# Designing a minibinder for a Novosphingobium superoxide dismutase

The target is a Cu-Zn family superoxide dismutase from Novosphingobium.

Target sequence: MPSRQVVAAATILSAENSVTGNAVVAVQDGEIELQLEGMDLPPGVHGVHLHTTGRCVPPDFSSAGGHLDPFGRKHGTLNPQGPHLGDLPNLTIADNGMGRYVVPLRGSYADVMEKMFDTDGTAIVIHARADDYRTDPSGDSGGRIGCGVFARVG

Starting binder sequence: QTWTLTISSHKISDDESMKFARLKSDNRELVISLFSDGEQIIIFKTPDGEIIVIIRDKDGNEYIIR

Folding the sequences together gives this model.
Amino acid sequence: MPSRQVVAAATILSAENSVTGNAVVAVQDGEIELQLEGMDLPPGVHGVHLHTTGRCVPPDFSSAGGHLDPFGRKHGTLNPQGPHLGDLPNLTIADNGMGRYVVPLRGSYADVMEKMFDTDGTAIVIHARADDYRTDPSGDSGGRIGCGVFARVG
Amino acid sequence: QTWTLTISSHKISDDESMKFARLKSDNRELVISLFSDGEQIIIFKTPDGEIIVIIRDKDGNEYIIR
């Protein structure tokens, strides 16, 4: 009877300090996954990334720093020198402002938790445009329109 | 004080959907997501900017993130 166990979550806020998404990190059978939902977001395709600093200061969220990249790689799953550990699939937002996916995180449970919950913490950022999965540093995904800080189940 | 209520639903796939409700004032926000498998995510943003997340999975387990 394996059960999914939630280990962390992040509430994603817009620059206007309104909830615009939620990310949940869970483990099942030693596999770690991220569940992402978006709400009240512009319809279309948005890049999504994990960032090195768990700080979300509006309006531009530059406080979150660069992408989570503990191994010094380049951006994008289509870049021969990529991806960053923090490179996530694009989130598609329907006309009603909502979207959702569940994806595995790269790495073992221990490595992912160690890298995400270091002294600086980790933020998740939703971008204005789609990630092209290739162009360093951010896939030409544009500005940061949502940001959330991960906290562990407590 | 003025409160805004928003209710939406979203079809994820043929067998999966979610519903979303938001109750918001100037300095507080309550967001509830209910998934068709029974999972619930409750987000409470306090006037001081604190965020409390309660997740209740389909098996009845509860998680609190502060």

All structures and binding effects described here are predicted by computation, not measured.

## The middle strands and their neighbours

The first design carries I43Y in the binder's fourth strand, and computed binding drops sharply. Ile43 rests against the target's Thr11, Val19 and Asn22. Tyrosine keeps Thr11 and Val19 but leaves Asn22, and the binder's Glu29 loses hold of target Ser18. The larger ring probably fits poorly and disturbs its neighbours. The starting sequence remains the parent, the best design so far, on which the next mutations are made.

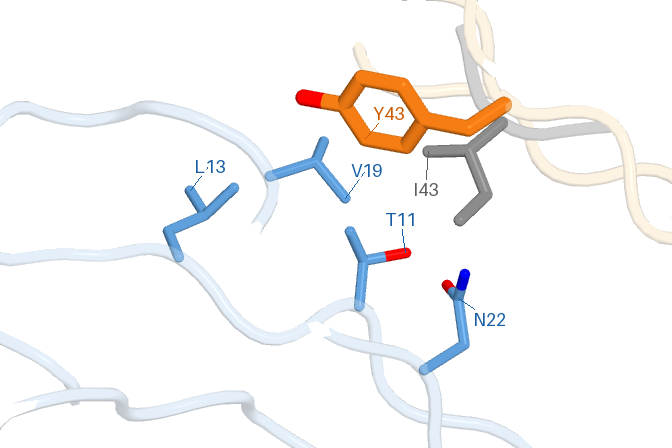
I43Y beside target Thr11, Leu13, Val19 and Asn22, with the old side chain gray, the new one orange and the target's residues blue. Here and below, any dashes link polar atoms that lie close in one sampled model; the text goes by what most predictions agree on, which may be fewer bonds.

Combining E16L, M18F, R22N and V31G is predicted to impair binding severely, leaving no reliable model of the complex. In the parent's second strand, Arg22 hydrogen-bonds to target Ser18 and the Val19 backbone, and forms a salt bridge with Asp40. Asparagine is shorter and uncharged, while glycine removes the side chain that covers target Val19 and Met39. Either could contribute, and the set is discarded.

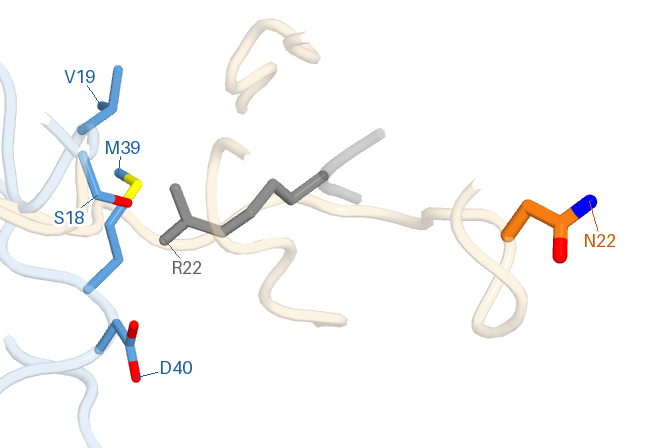
R22N overlaid on the parent's pose, near target Ser18, Val19, Met39 and Asp40.

S33T, in the third strand, is predicted to improve binding. Serine hydrogen-bonds to target Glu37, whereas threonine gives up that bond and only grazes Met39. The binder's Phe35 gains contact with Glu37, although its Val31 loses Met39. Threonine's branched side chain favors strands, which may outweigh the lost bond. This design becomes the parent.

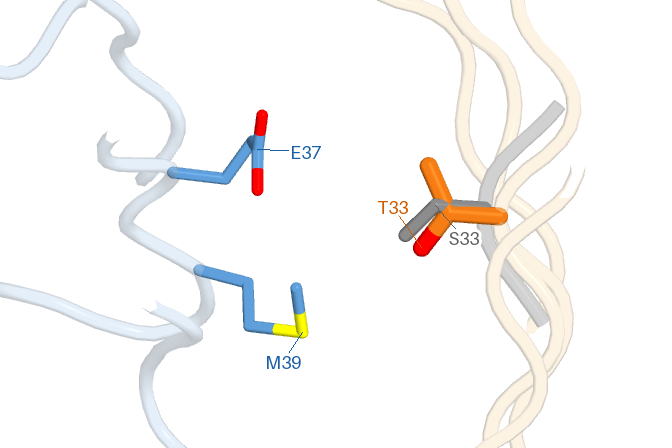
S33T with target Glu37 and Met39.

## The sixth strand and sites across the sheet

With M18E, R22A, E29D and Y63W, computed binding falls steeply. No trustworthy complex emerges, so only the old contacts offer clues. Binder Met18 lies against target Glu37, Met98 and Arg100, where a glutamate would meet a like charge. Alanine cannot make Arg22's polar contacts, and tryptophan may crowd Tyr63's site on target Gln5, Val6 and Val153. The parent is kept.

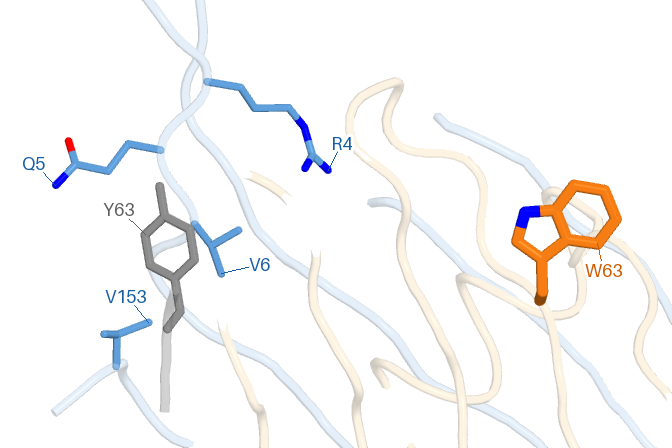
Y63W placed on the parent's pose, beside target Arg4, Gln5, Val6 and Val153.

The set E39K, I55V, Y63Q and I64D is also predicted to impair binding greatly, and its placement is uncertain. In the parent, Ile55 covers target Val6 and Val24, while Tyr63 adds a hydrogen bond to the Arg4 backbone to its packing. Valine and glutamine offer less nonpolar surface, and Lys39 brings positive charge near target Arg4. These possible causes cannot be separated, and none of the mutations is retained.

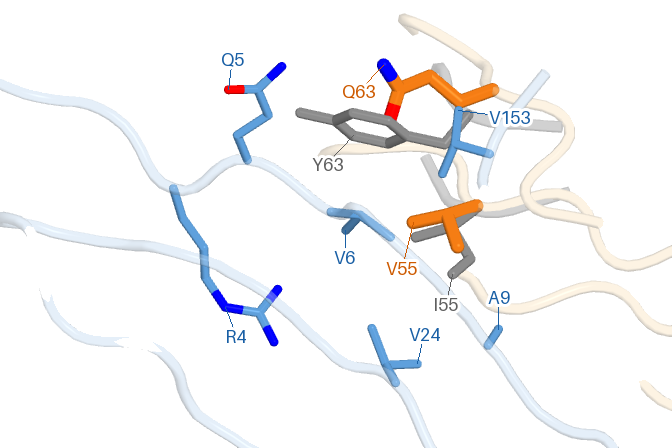
Y63Q and I55V on the parent's pose, with target Arg4, Gln5, Val6, Ala9, Val24 and Val153.

Next come M18A, E29F, I41F and I65K. Computed binding goes far down, with no dependable structure, and the design is dropped. The parent's Glu29 hydrogen-bonds to target Ser18 and the Val19 backbone, which a phenylalanine side chain cannot do. Lys65 replaces an isoleucine nestled against target Ala9, Ala151, Arg152 and Val153, a mostly nonpolar patch that probably disfavors charge.

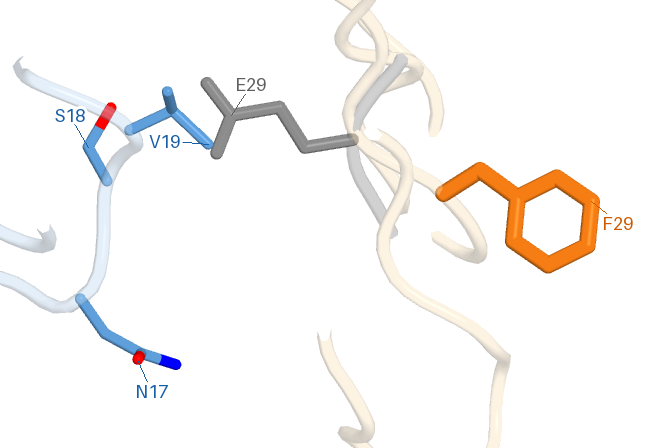
E29F superimposed on the parent's pose, near target Asn17, Ser18 and Val19.

Together, I12Y, R22D, D59Y and I65V are predicted to impair binding heavily. The complex cannot be modelled with confidence, but reversing the charge at binder position 22 would set an aspartate against target Asp40. Val65 also shortens the side chain facing target Ala9 and Val153, and Tyr12 adds bulk beside Arg100. The parent stays.

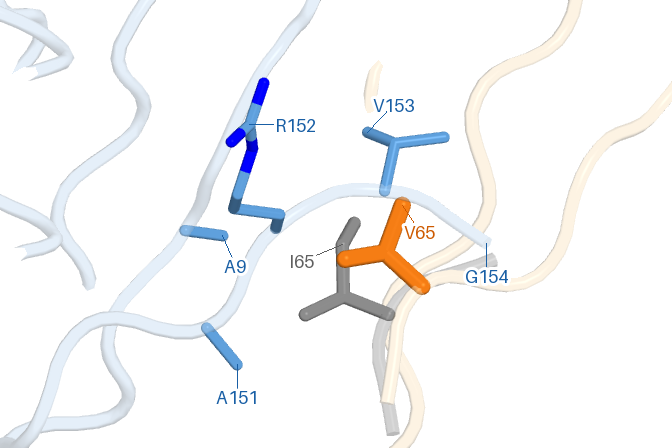
I65V on the parent's pose, with target Ala9, Ala151, Arg152, Val153 and Gly154.

## The first strands and the target's 96–100 segment

F20M, I41T, T46Q and P47A leave computed binding about the same, so they are not carried forward. Like phenylalanine, Met20 touches target Met39 and Met98, suggesting that an aromatic ring is optional. Binder positions 46 and 47 make no lasting contact, and 41 only a faint one. The binder's Arg22 loses its bonds to Ser18 and Asp40, while its Glu39 gains a salt bridge to target Arg4.

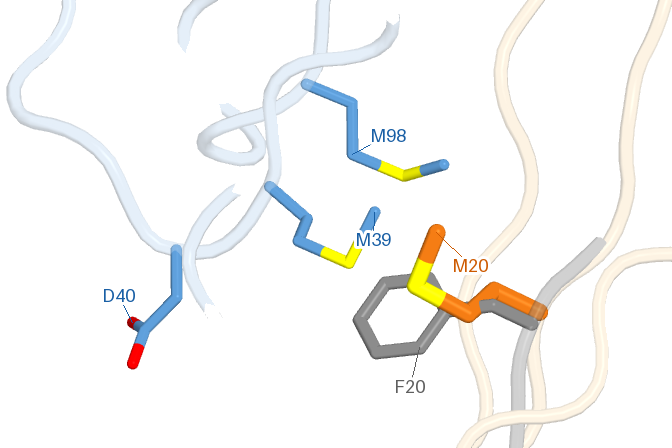
F20M beside target Met39, Asp40 and Met98.

A design with S9V, E29R, E39K and D57E is predicted to impair binding markedly and yields no credible pose. Binder Ser9 bonds to target Asn96 through its backbone, which valine could still do. The charge reversals are likelier suspects: Arg29 cannot accept hydrogen bonds as glutamate does at target Ser18 and Val19, and Lys39 may repel target Arg4. The parent is unchanged.

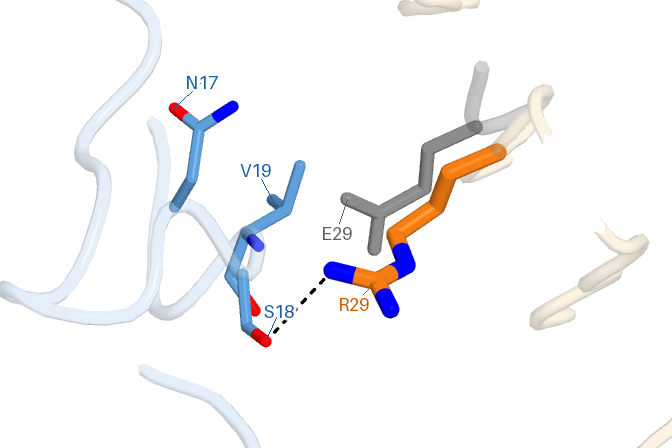
E29R near target Asn17, Ser18 and Val19.

H10L alone makes little difference to predicted binding. Histidine lies against target Met98, and leucine touches both Met98 and Gly99, while binder Val31 regains Met39. This first-strand site appears to accept either side chain, and the parent keeps His10.

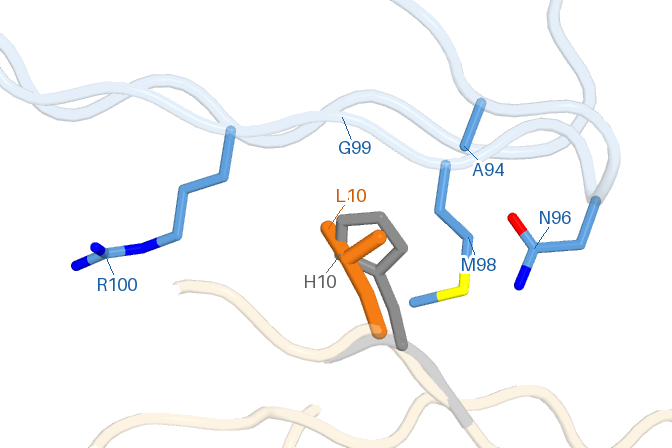
H10L with target Ala94, Asn96, Met98, Gly99 and Arg100.

## The fifth and sixth strands

With S8T, D37N, E39D and V53E, computed binding goes up. In the fifth strand, Val53 only skims target Thr11, whereas glutamate hydrogen-bonds to Thr11 and Asn22. Thr8 settles against target Asn96 and Met98, where serine just brushed Met98. The binder's Asn37 and Asp39 make no stable contact, and its Ile65 loses Arg152. The new contacts plausibly explain the gain, though no mutation is tested alone. All four enter the parent.

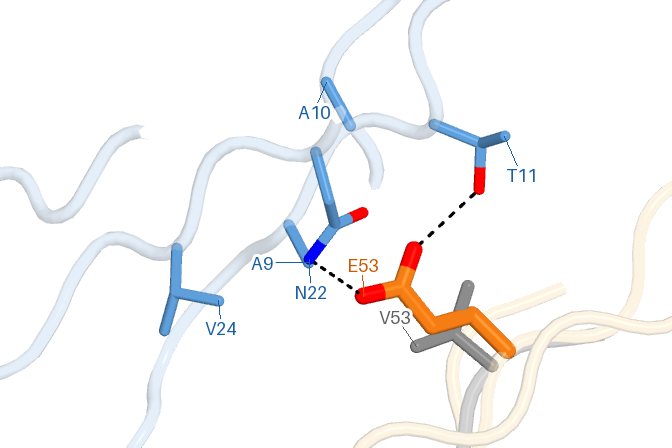
V53E among target Ala9, Ala10, Thr11, Asn22 and Val24.

I64L has no appreciable effect on computed binding and is not adopted. Both isoleucine and leucine hydrogen-bond to target Gly154 from backbone to backbone, an interaction that needs no particular side chain.

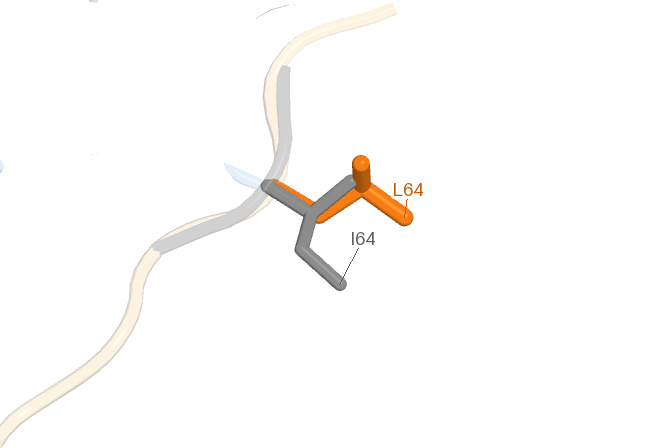
I64L, with no target residue near enough to be drawn.

## The third strand and surrounding positions

H10L, K24R, V31P and T33V are together predicted to impair binding drastically, and no reliable complex forms. Proline replaces a valine that contacts target Val19 and, lacking a backbone NH, may disrupt the third strand. H10L was tolerated earlier, but His10 now hydrogen-bonds to target Asn96, so it cannot be cleared. Binder Lys24, which bonds to target Ser18, also changes. The set is rejected.

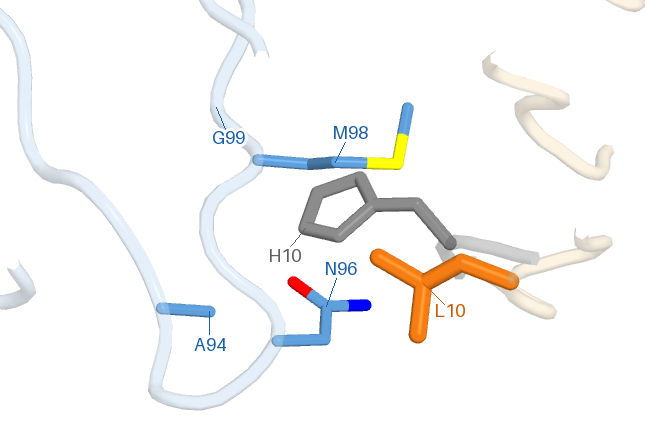
H10L laid over the parent's pose, beside target Ala94, Asn96, Met98 and Gly99.

F35L lowers computed binding. Phenylalanine spans target Glu37 and Arg100, but leucine reaches only Arg100, and a new contact between binder Ile41 and target Asn22 does not compensate. The broad ring seems better suited to lying along these long charged side chains, so Phe35 stays.

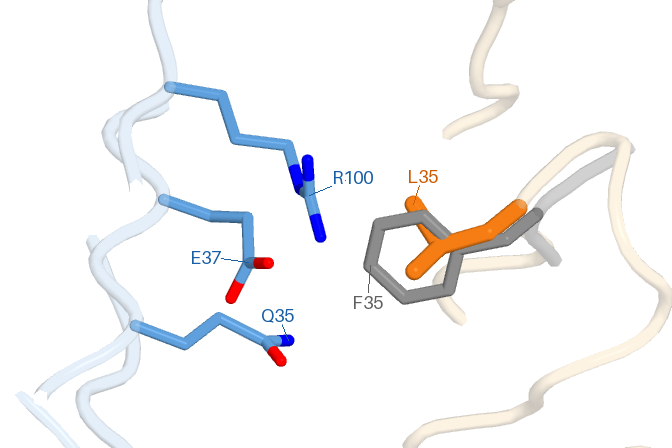
F35L with target Gln35, Glu37 and Arg100.

For T8L, F20K, I51S and I55W, computed binding goes down a long way. Lys20 gains a salt bridge to target Glu37 and Trp55 reaches Gln35. However, Leu8 leaves target Asn96, and Ser51 hydrogen-bonds to Thr11 but abandons Leu13. The binder's His10 and Arg22 lose hydrogen bonds too. Lost nonpolar cover, or a charge beside target Met39 and Met98, may outweigh the additions. The parent stands.

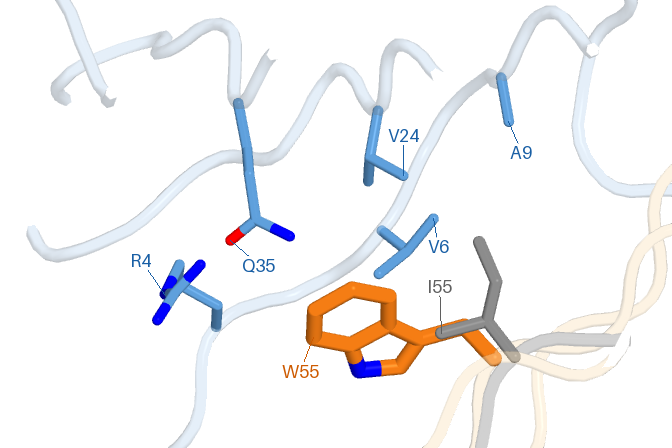
I55W near target Arg4, Val6, Ala9, Val24 and Gln35.

## The C-terminus and the methionine patch

Computed binding is essentially unchanged by R66Q. The binder's terminal residue only grazes target Ala151, whether arginine or glutamine, so its charge seems unimportant. Arg66 remains.

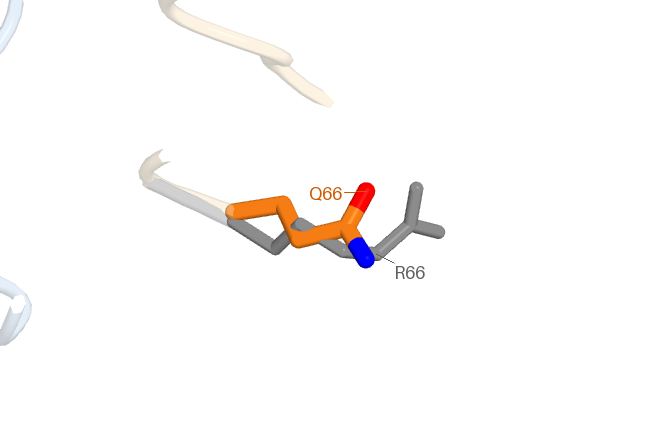
R66Q, with no target residue within drawing range.

The combination S9T, F20V, T33I and F44I is predicted to improve binding. Ile33 sits against target Met39, which threonine scarcely reached, and Val20 preserves contact with Met39 and Met98. Thr9 keeps the backbone bond to target Asn96, while position 44 stays off the interface. Binder Lys45 gains target Leu13, although His10 loses its bond to Asn96 and Arg22 its bonds to Ser18 and Asp40. Closer packing and strand-favoring side chains may share the credit. This design becomes the parent.

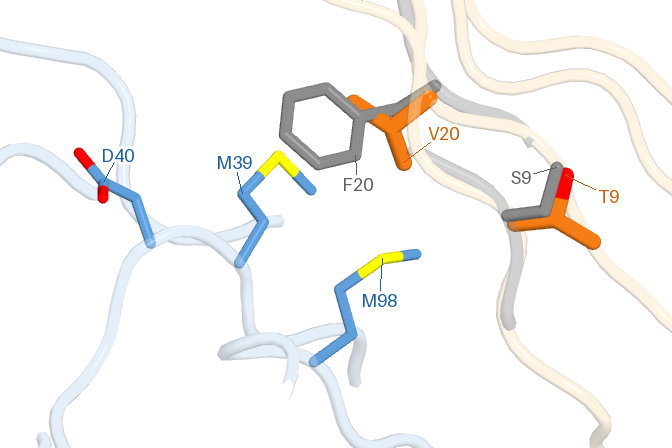
F20V and S9T, with target Met39, Asp40 and Met98.

I64T leaves predicted binding much as it is and is not kept. Threonine maintains the backbone hydrogen bond to target Gly154, again suggesting that the side chain matters little.

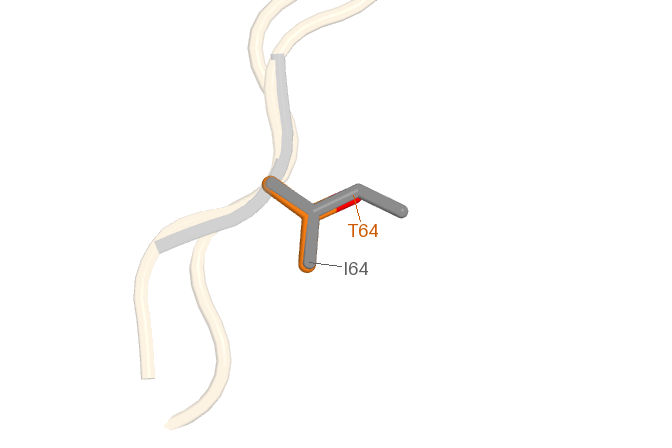
I64T, with no target residue close enough to show.

## What the target favors

The best design carries S8T, S9T, F20V, S33I (by way of threonine), D37N, E39D, F44I and V53E. Its computed binding is far better than that of the start, and its interface is modelled with confidence.

Final binder sequence: QTWTLTITTHKISDDESMKVARLKSDNRELVIILFSNGDQIIIIKTPDGEIIEIIRDKDGNEYIIR

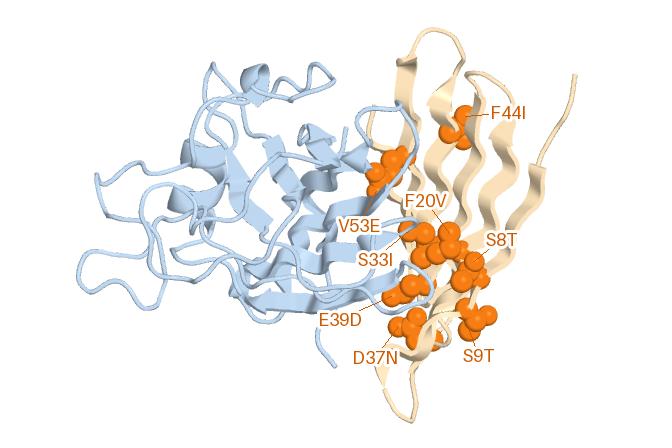
The final complex, with the target pale blue, the binder pale orange and side chains that differ from the start as orange spheres.

The predictions favor a sheet of well-fitted, largely nonpolar side chains. The binder's Met18, Val20 and Ile33 cover the target's Met39 and Met98 patch, with Thr8 alongside. Binder Val31, Ile43 and Ile51 cover the surface formed by Thr11, Leu13 and Val19, while Ile55, Tyr63 and Ile65 meet the region around Val6, Val24 and Val153. Single mutations support an aromatic ring at binder position 35 and isoleucine over tyrosine at 43.

Polar groups are favored where they find partners: binder Glu53 at target Thr11 and Asn22, and binder Glu29, Arg22 and Lys24 around Ser18 and the Val19 backbone. Binder positions 9 and 64 bond through their backbones and tolerate some variation, as do 10 and 66.

The predictions argue against extra bulk at binder position 43 and a smaller side chain at 35. Less certainly, because these changes come only in groups, they disfavor charge reversal at 22, 29 or 39, glycine or proline at 31, and polar replacements at 20, 51, 63 or 65.